Editing an antibody Fv against branched-chain alpha-keto acid dehydrogenase subunit E2

The target is branched-chain alpha-keto acid dehydrogenase subunit E2 from Thalassoglobus, possibly a single domain of it.

Target sequence: MTQDPFSEEIQQVTVPDLGTENRPVSLVNWLVSPDAKVIAGERIAELLVDSTLFHLESEHNGRLKKYLVPSGVEVQTGDFIAEIEVEKAEEY

Starting Fv, numbered sequentially along each chain: VH: EVQLVESGGGLVQPGGSLRLSCAASGFTFSSYDMTWVRQAPGKGLEWVSYILSYRGYTYYADSVKGRFTISRDNSKNTLYLQMNSLRAEDTAVYYCARGSPEGYSFFMDVWGQGTLVTVSS VL: DIQMTQSPSSLSASVGDRVTITCQASQDVKNALNWYQQKPGKAPKLLIYDISSLHTGVPSRFSGSGSGTDFTFTISSLQPEDIATYYCQQTFDVPFTFGQGTKVEIK

In silico complex, binder last:
Amino acid sequence: MTQDPFSEEIQQVTVPDLGTENRPVSLVNWLVSPDAKVIAGERIAELLVDSTLFHLESEHNGRLKKYLVPSGVEVQTGDFIAEIEVEKAEEY
Amino acid sequence: EVQLVESGGGLVQPGGSLRLSCAASGFTFSSYDMTWVRQAPGKGLEWVSYILSYRGYTYYADSVKGRFTISRDNSKNTLYLQMNSLRAEDTAVYYCARGSPEGYSFFMDVWGQGTLVTVSS
Amino acid sequence: DIQMTQSPSSLSASVGDRVTITCQASQDVKNALNWYQQKPGKAPKLLIYDISSLHTGVPSRFSGSGSGTDFTFTISSLQPEDIATYYCQQTFDVPFTFGQGTKVEIK
């Protein structure tokens, strides 16, 4: 098996459309540390709209590179809030 | 050389207003978050406000929310703090500081020398 | 709000001593923990960011360690120019909060 060691892709994590009609979204917690490995489907943040808590999940296997915003702040749908370095799948 | 120079401090009565300025030089101002931190005489540091380079989003300490407004003019390389409804407890040296885009989190890597605000009758 | 508690509030040590300052957060701050030095009458100066990363130009006798809620700042061999107040700061959650400071003096 081989993996291209120079192949990397930075993907921006955005606040998803939570069906809130542009009501403010509170980013209330980051669940993983910067520079941590993540897998697709892993919960990485908690978002609050009114009294409803949503778990934001990673769409990729990879590594959370950094937060672009701190927790304890309001954000809007579509805002960039983190960066993930996407890991290529191993080939057989 | 990266520099930040605050101005606009002075003596003001309670309920009054002041506008602080912070002139920036030696770096691409529009690319950096900026912040205000204050220090009351003989006391520790207190974060006041933060403005992101991203979309100009602003955050405030609870003690100043609704009274203070942080803003920036990227064409003039200048950060501002509009302070309204001033109280005696706002008496402090006010520092502007540059947020750094490097690392995993936020930090304040360049500081001005501060400007004194005294709120007294 | 995340409270940051430094210990001790002050200390005196001799030139060449190892100095240790602790900082405890009321909640997990991940790696968003910074250390600043402030000399009397001067602006603060960033020493360490993200727990343990030395800022450019900072002498290697300064170091930081820790995780989660418990953090340590160390001066491996105290020098006369290190007389200052040292502050920790978390930047994980708004409002960004500082510790109360630790004043370091030479005996």

Every structure and outcome here is a computed prediction, with nothing measured in a laboratory.

The first mutant carries VH F106M in CDR-H3, which is predicted to be strongly unfavorable for binding. In the parent, the best design so far, the phenylalanine rests against target L68, V69 and P70. With methionine, the Fv cannot be placed reliably on the target. A flexible chain probably substitutes poorly for a flat ring on this nonpolar loop, and F106 stays.

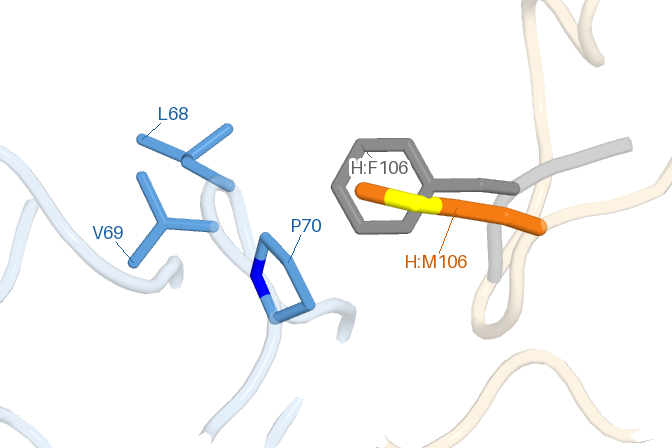
VH F106M beside target L68, V69 and P70, with the old side chain gray, the new one orange and target residues blue. The close-ups each come from a single predicted structure, whose polar contacts are dashed; only those that persist from model to model count as bonds in the text.

The next mutant combines VH Y57W, VH Y104R and VL V94Y, and its predicted grip loosens sharply. In the parent, VH Y57 hydrogen-bonds to target D79, VH Y104 lies against target P34, D35 and K65, and VL V94 meets target P70 and V73. The mutant has no dependable binding arrangement, and no single edit can be blamed. All three are dropped.

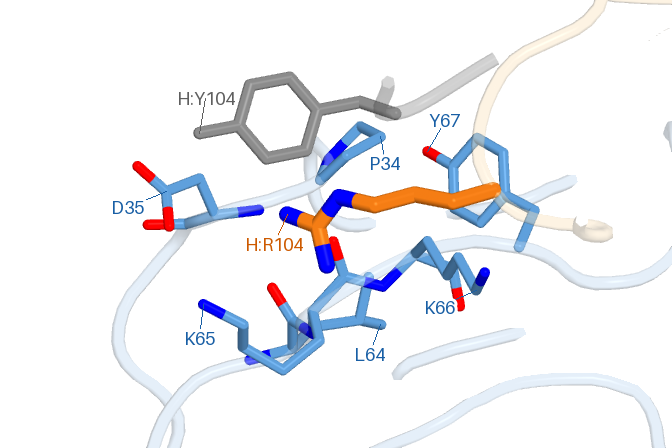
VH Y104R, overlaid on the parent's pose, near target P34, D35, K65 and K66.

As a result of VH L52Q in CDR-H2, predicted affinity is gained. Leucine only grazes target V69, whereas glutamine hydrogen-bonds to the backbone of target L68, so an amide may make better use of this spot. Other contacts shift too: VL K30 gains a hydrogen bond to the target W30 backbone, while VH P101 loses its bond to target K66. This mutant becomes the parent.

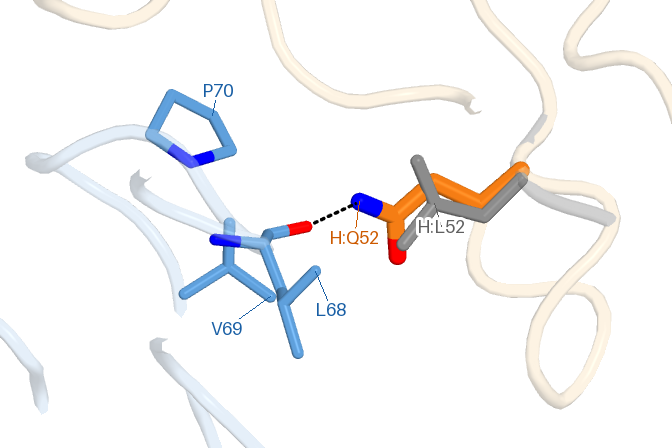
VH L52Q beside target L68, V69 and P70.

Incorporating VL D93E in CDR-L3 is expected to boost affinity. Aspartate hydrogen-bonds to target S71 and the G72 backbone. The longer glutamate gives up those bonds but still leans on S71. Meanwhile, VH Y57 comes against target Q76, and VL F92 trades a hydrogen bond to target S71 for packing. The gain may reflect a better overall fit, since the local contacts do not explain it. The edit is kept.

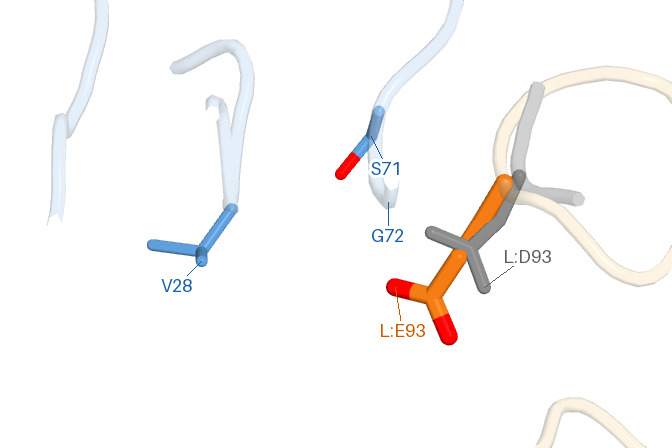
VL D93E beside target V28, S71 and G72.

Given VH F107G in CDR-H3, the mutant is expected to fall short of the parent in binding. Neither residue holds a lasting contact with the target, and VH Y104 actually adds contacts with target D35 and K65. The contacts leave the decline unexplained, and the parent is unchanged.

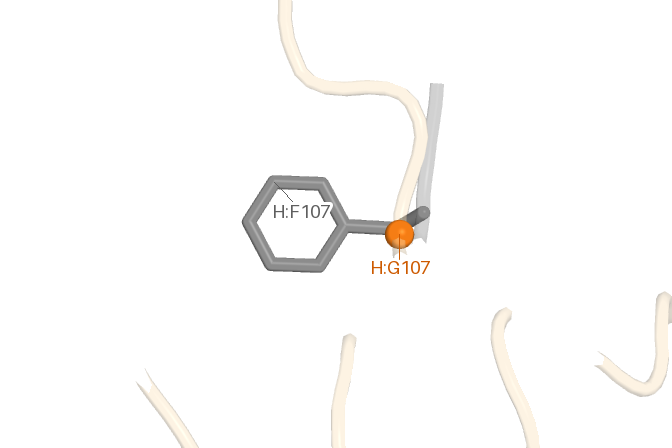
VH F107G, with no target residue close enough to draw.

Modeling suggests that with VL S53K in CDR-L2, the Fv retains about the same affinity. Neither serine nor lysine steadily engages the target, so the added charge presumably finds no partner. The edit is not carried forward.

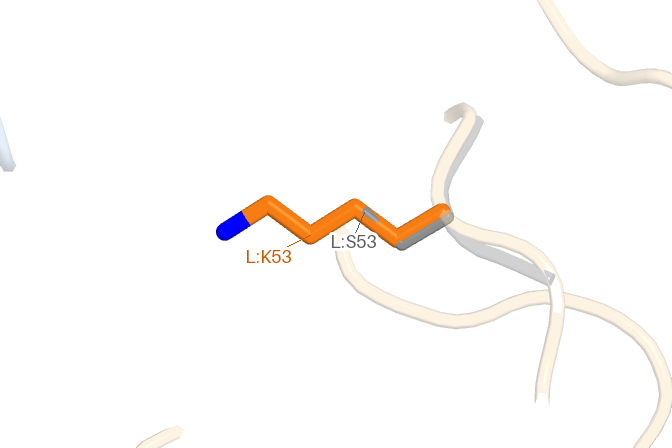
VL S53K, with no target residue within drawing range.

VL K30R in CDR-L1 is predicted to be highly unfavorable for binding. Lysine hydrogen-bonds to the target W30 backbone and lies against target S33. Arginine preserves both interactions and the positive charge, and also reaches target Y67. These contacts do not account for so large a loss, a reminder that an apparently conservative edit can be costly. Lysine stays.

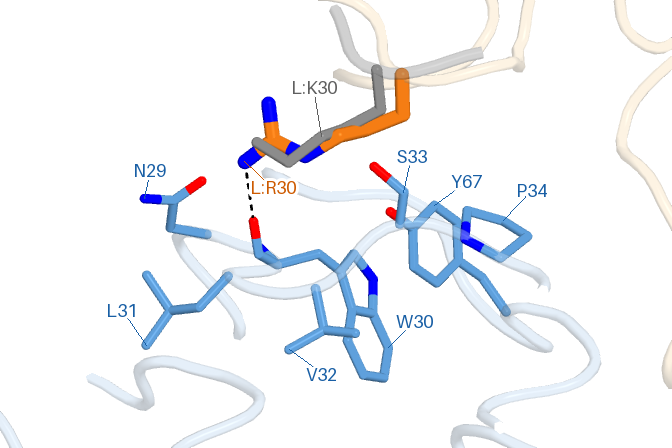
VL K30R near target W30, S33 and Y67.

With VL K30Y, the modeled grip on the target loosens greatly. The parent's lysine engages target W30 and S33, but the mutant yields no trustworthy complex to compare. Since both an aromatic ring and another cation fare badly, the site may need lysine's slender shape as well as its charge. The edit is dropped.

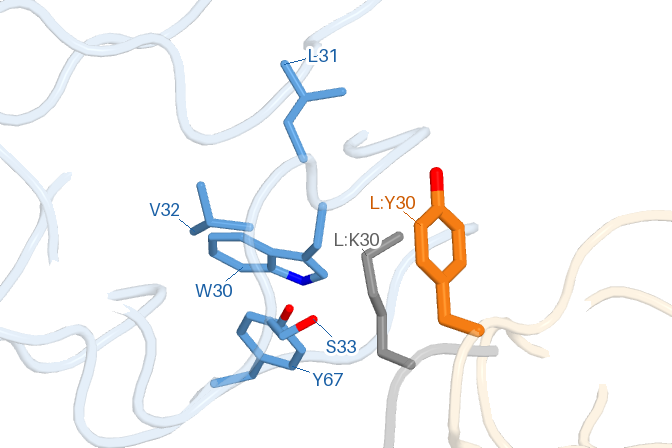
VL K30Y near target W30, L31, S33 and Y67.

As a result of VL V94G in CDR-L3, much predicted affinity is lost. Valine sits against target P70 and V73 while its backbone hydrogen-bonds to that of target S71. With glycine, the Fv's placement becomes uncertain. Removing the branched side chain probably costs both nonpolar packing and the stiffness that aligns the backbone. Valine is retained.

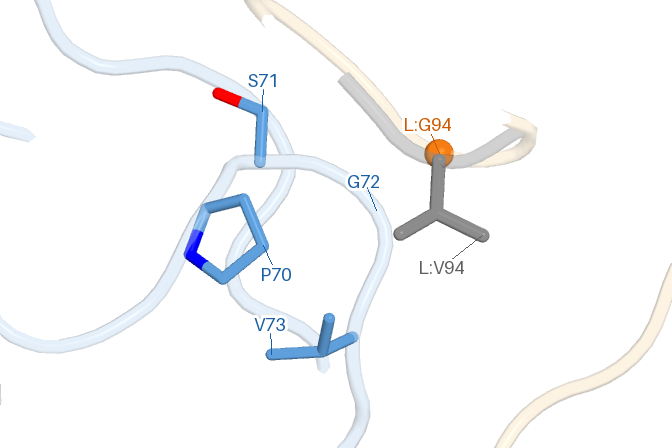
VL V94G beside target P70, S71, G72 and V73.

Incorporating VL T91W in CDR-L3 is expected to reduce affinity substantially. Threonine only brushes target P70, while tryptophan settles against target Y67. Next door, VL F92 exchanges its packing on target S71 for a hydrogen bond. The bulky ring may disturb how the loop sits, outweighing its new contact. The parent keeps threonine.

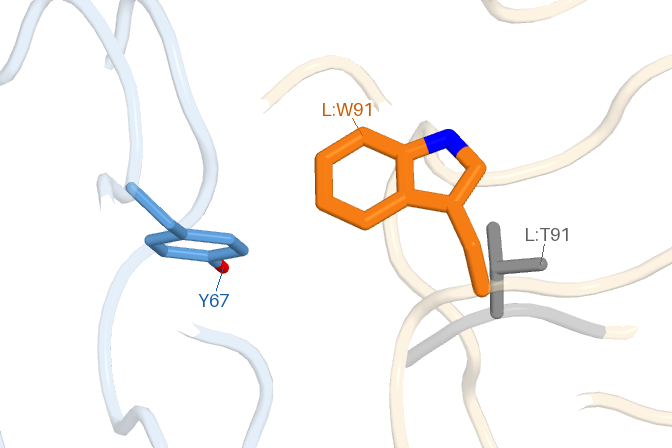
VL T91W beside target Y67.

Given VH F106L, the mutant is expected to bind less well than the parent. Leucine maintains none of the ring's contacts with target L68, V69 and P70, although VH Y104 now reaches P70. Together with the methionine result, this suggests that hydrophobicity is insufficient without phenylalanine's shape. F106 stays.

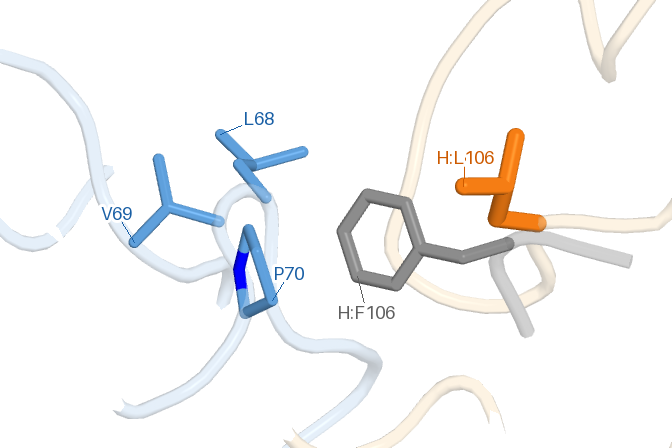
VH F106L beside target L68, V69 and P70.

Modeling suggests that with VH G103E, Y104W and F106Y together in CDR-H3, the Fv loses a great deal of affinity. VH E103, like the glycine before it, only skims the target. VH W104 lies on target P34 and Y67, where tyrosine met target K66, and VH Y106 hardly reaches the target L68 to P70 stretch that phenylalanine covered. Its hydroxyl may suit that nonpolar patch poorly, but the effects cannot be separated. None of the edits is kept.

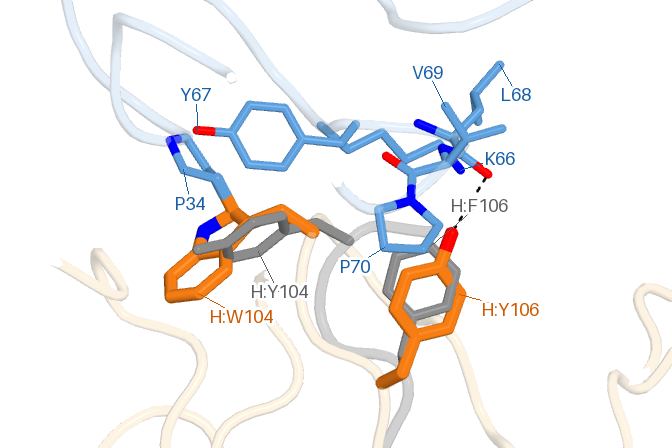
VH Y104W and F106Y near target P34 and K66 through P70.

VH Q52L, which restores the starting residue, is predicted to be unfavorable for binding. In this parent, glutamine only grazes target V69 and P70, and leucine likewise grazes V69. Packing is lost between VH R55 and target D79, and between VH Y57 and target Q76. Glutamine is thus preferred even where its hydrogen bond to target L68 is not seen, perhaps because it helps seat CDR-H2. It remains in place.

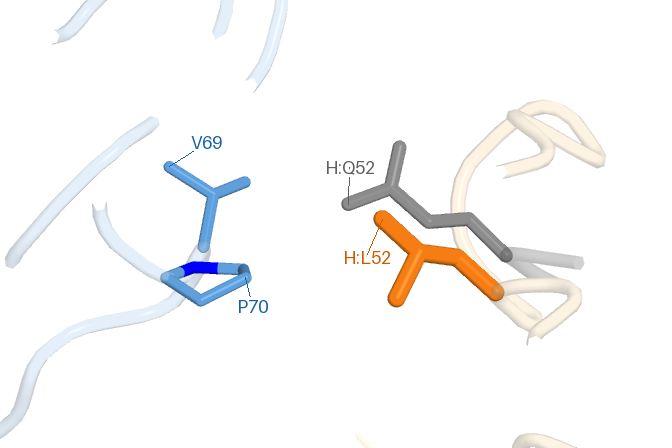
VH Q52L beside target V69 and P70.

The next mutant combines VH F107G with VL V29I and VL A32M, and its predicted grip tightens. VH position 107 and VL position 29 make no sustained target contact before or after. In CDR-L1, VL M32 reaches target P34 and Y67, which alanine did not. VL K30 also gains packing on target L31, while VH Y57 lets go of target Q76. Methionine plausibly fills space beside the proline and tyrosine rings, but it is never tested alone. VH F107G was unfavorable by itself, so the gain appears to require one or both VL edits. All three pass into the parent.

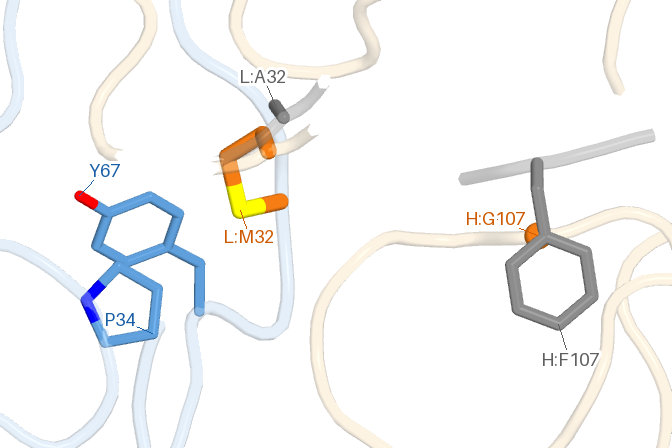
VL A32M and VH F107G, shown with target P34 and Y67.

As a result of VH S31D in CDR-H1, predicted affinity is neither appreciably gained nor lost. Neither residue keeps contact with the target. VH R55 and Y57 pick up hydrogen bonds to target Q76 without evident benefit, and the edit is left out.

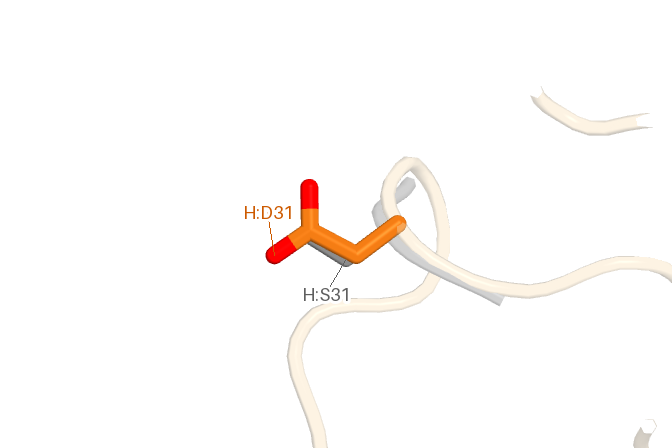
VH S31D, with no target residue near enough to show.

The best design overall carries VH L52Q and F107G with VL V29I, A32M and D93E. It is predicted to bind far better than the starting Fv, and its interface is modeled with confidence.

Final sequence: VH: EVQLVESGGGLVQPGGSLRLSCAASGFTFSSYDMTWVRQAPGKGLEWVSYIQSYRGYTYYADSVKGRFTISRDNSKNTLYLQMNSLRAEDTAVYYCARGSPEGYSFGMDVWGQGTLVTVSS VL: DIQMTQSPSSLSASVGDRVTITCQASQDIKNMLNWYQQKPGKAPKLLIYDISSLHTGVPSRFSGSGSGTDFTFTISSLQPEDIATYYCQQTFEVPFTFGQGTKVEIK

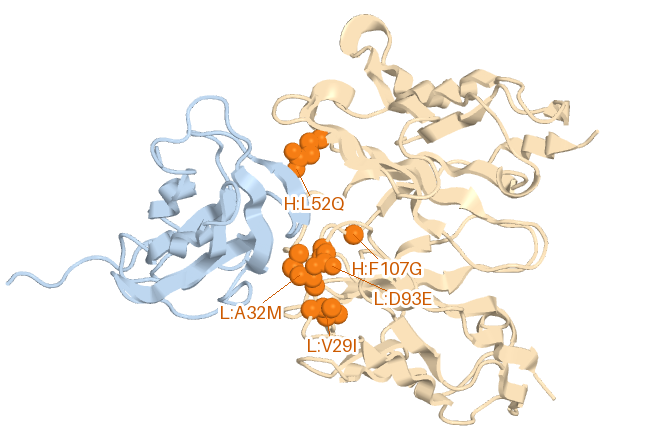
The whole final complex, with the target pale blue, the Fv pale orange and side chains that differ from the start as orange spheres.

The predictions favor a binder that fits closely around the target stretch from Y67 to V73. That means phenylalanine at VH 106 against target V69 and P70, and a compact, branched valine at VL 94 against target P70 and V73. Aromatic VL F92, VL F96 and VH Y59 add packing, and the VL F92 and V94 backbones bond to target S71. Nearby, glutamine is preferred to leucine at VH 52, and glutamate to aspartate at VL 93.

Around target L31 to P34, the predictions favor lysine at VL 30 and, alongside its companion edits, methionine at VL 32. VH Y104 covers target P34, D35 and K66, while VH Y54, R55 and Y57 meet target D79 and F80 through hydrogen bonds and a salt bridge, though none of these VH residues is varied alone. The predictions argue against replacing VH F106 with an aliphatic chain, stripping VL 94 to glycine, putting tryptophan at VL 91, or swapping VL K30 for arginine or tyrosine.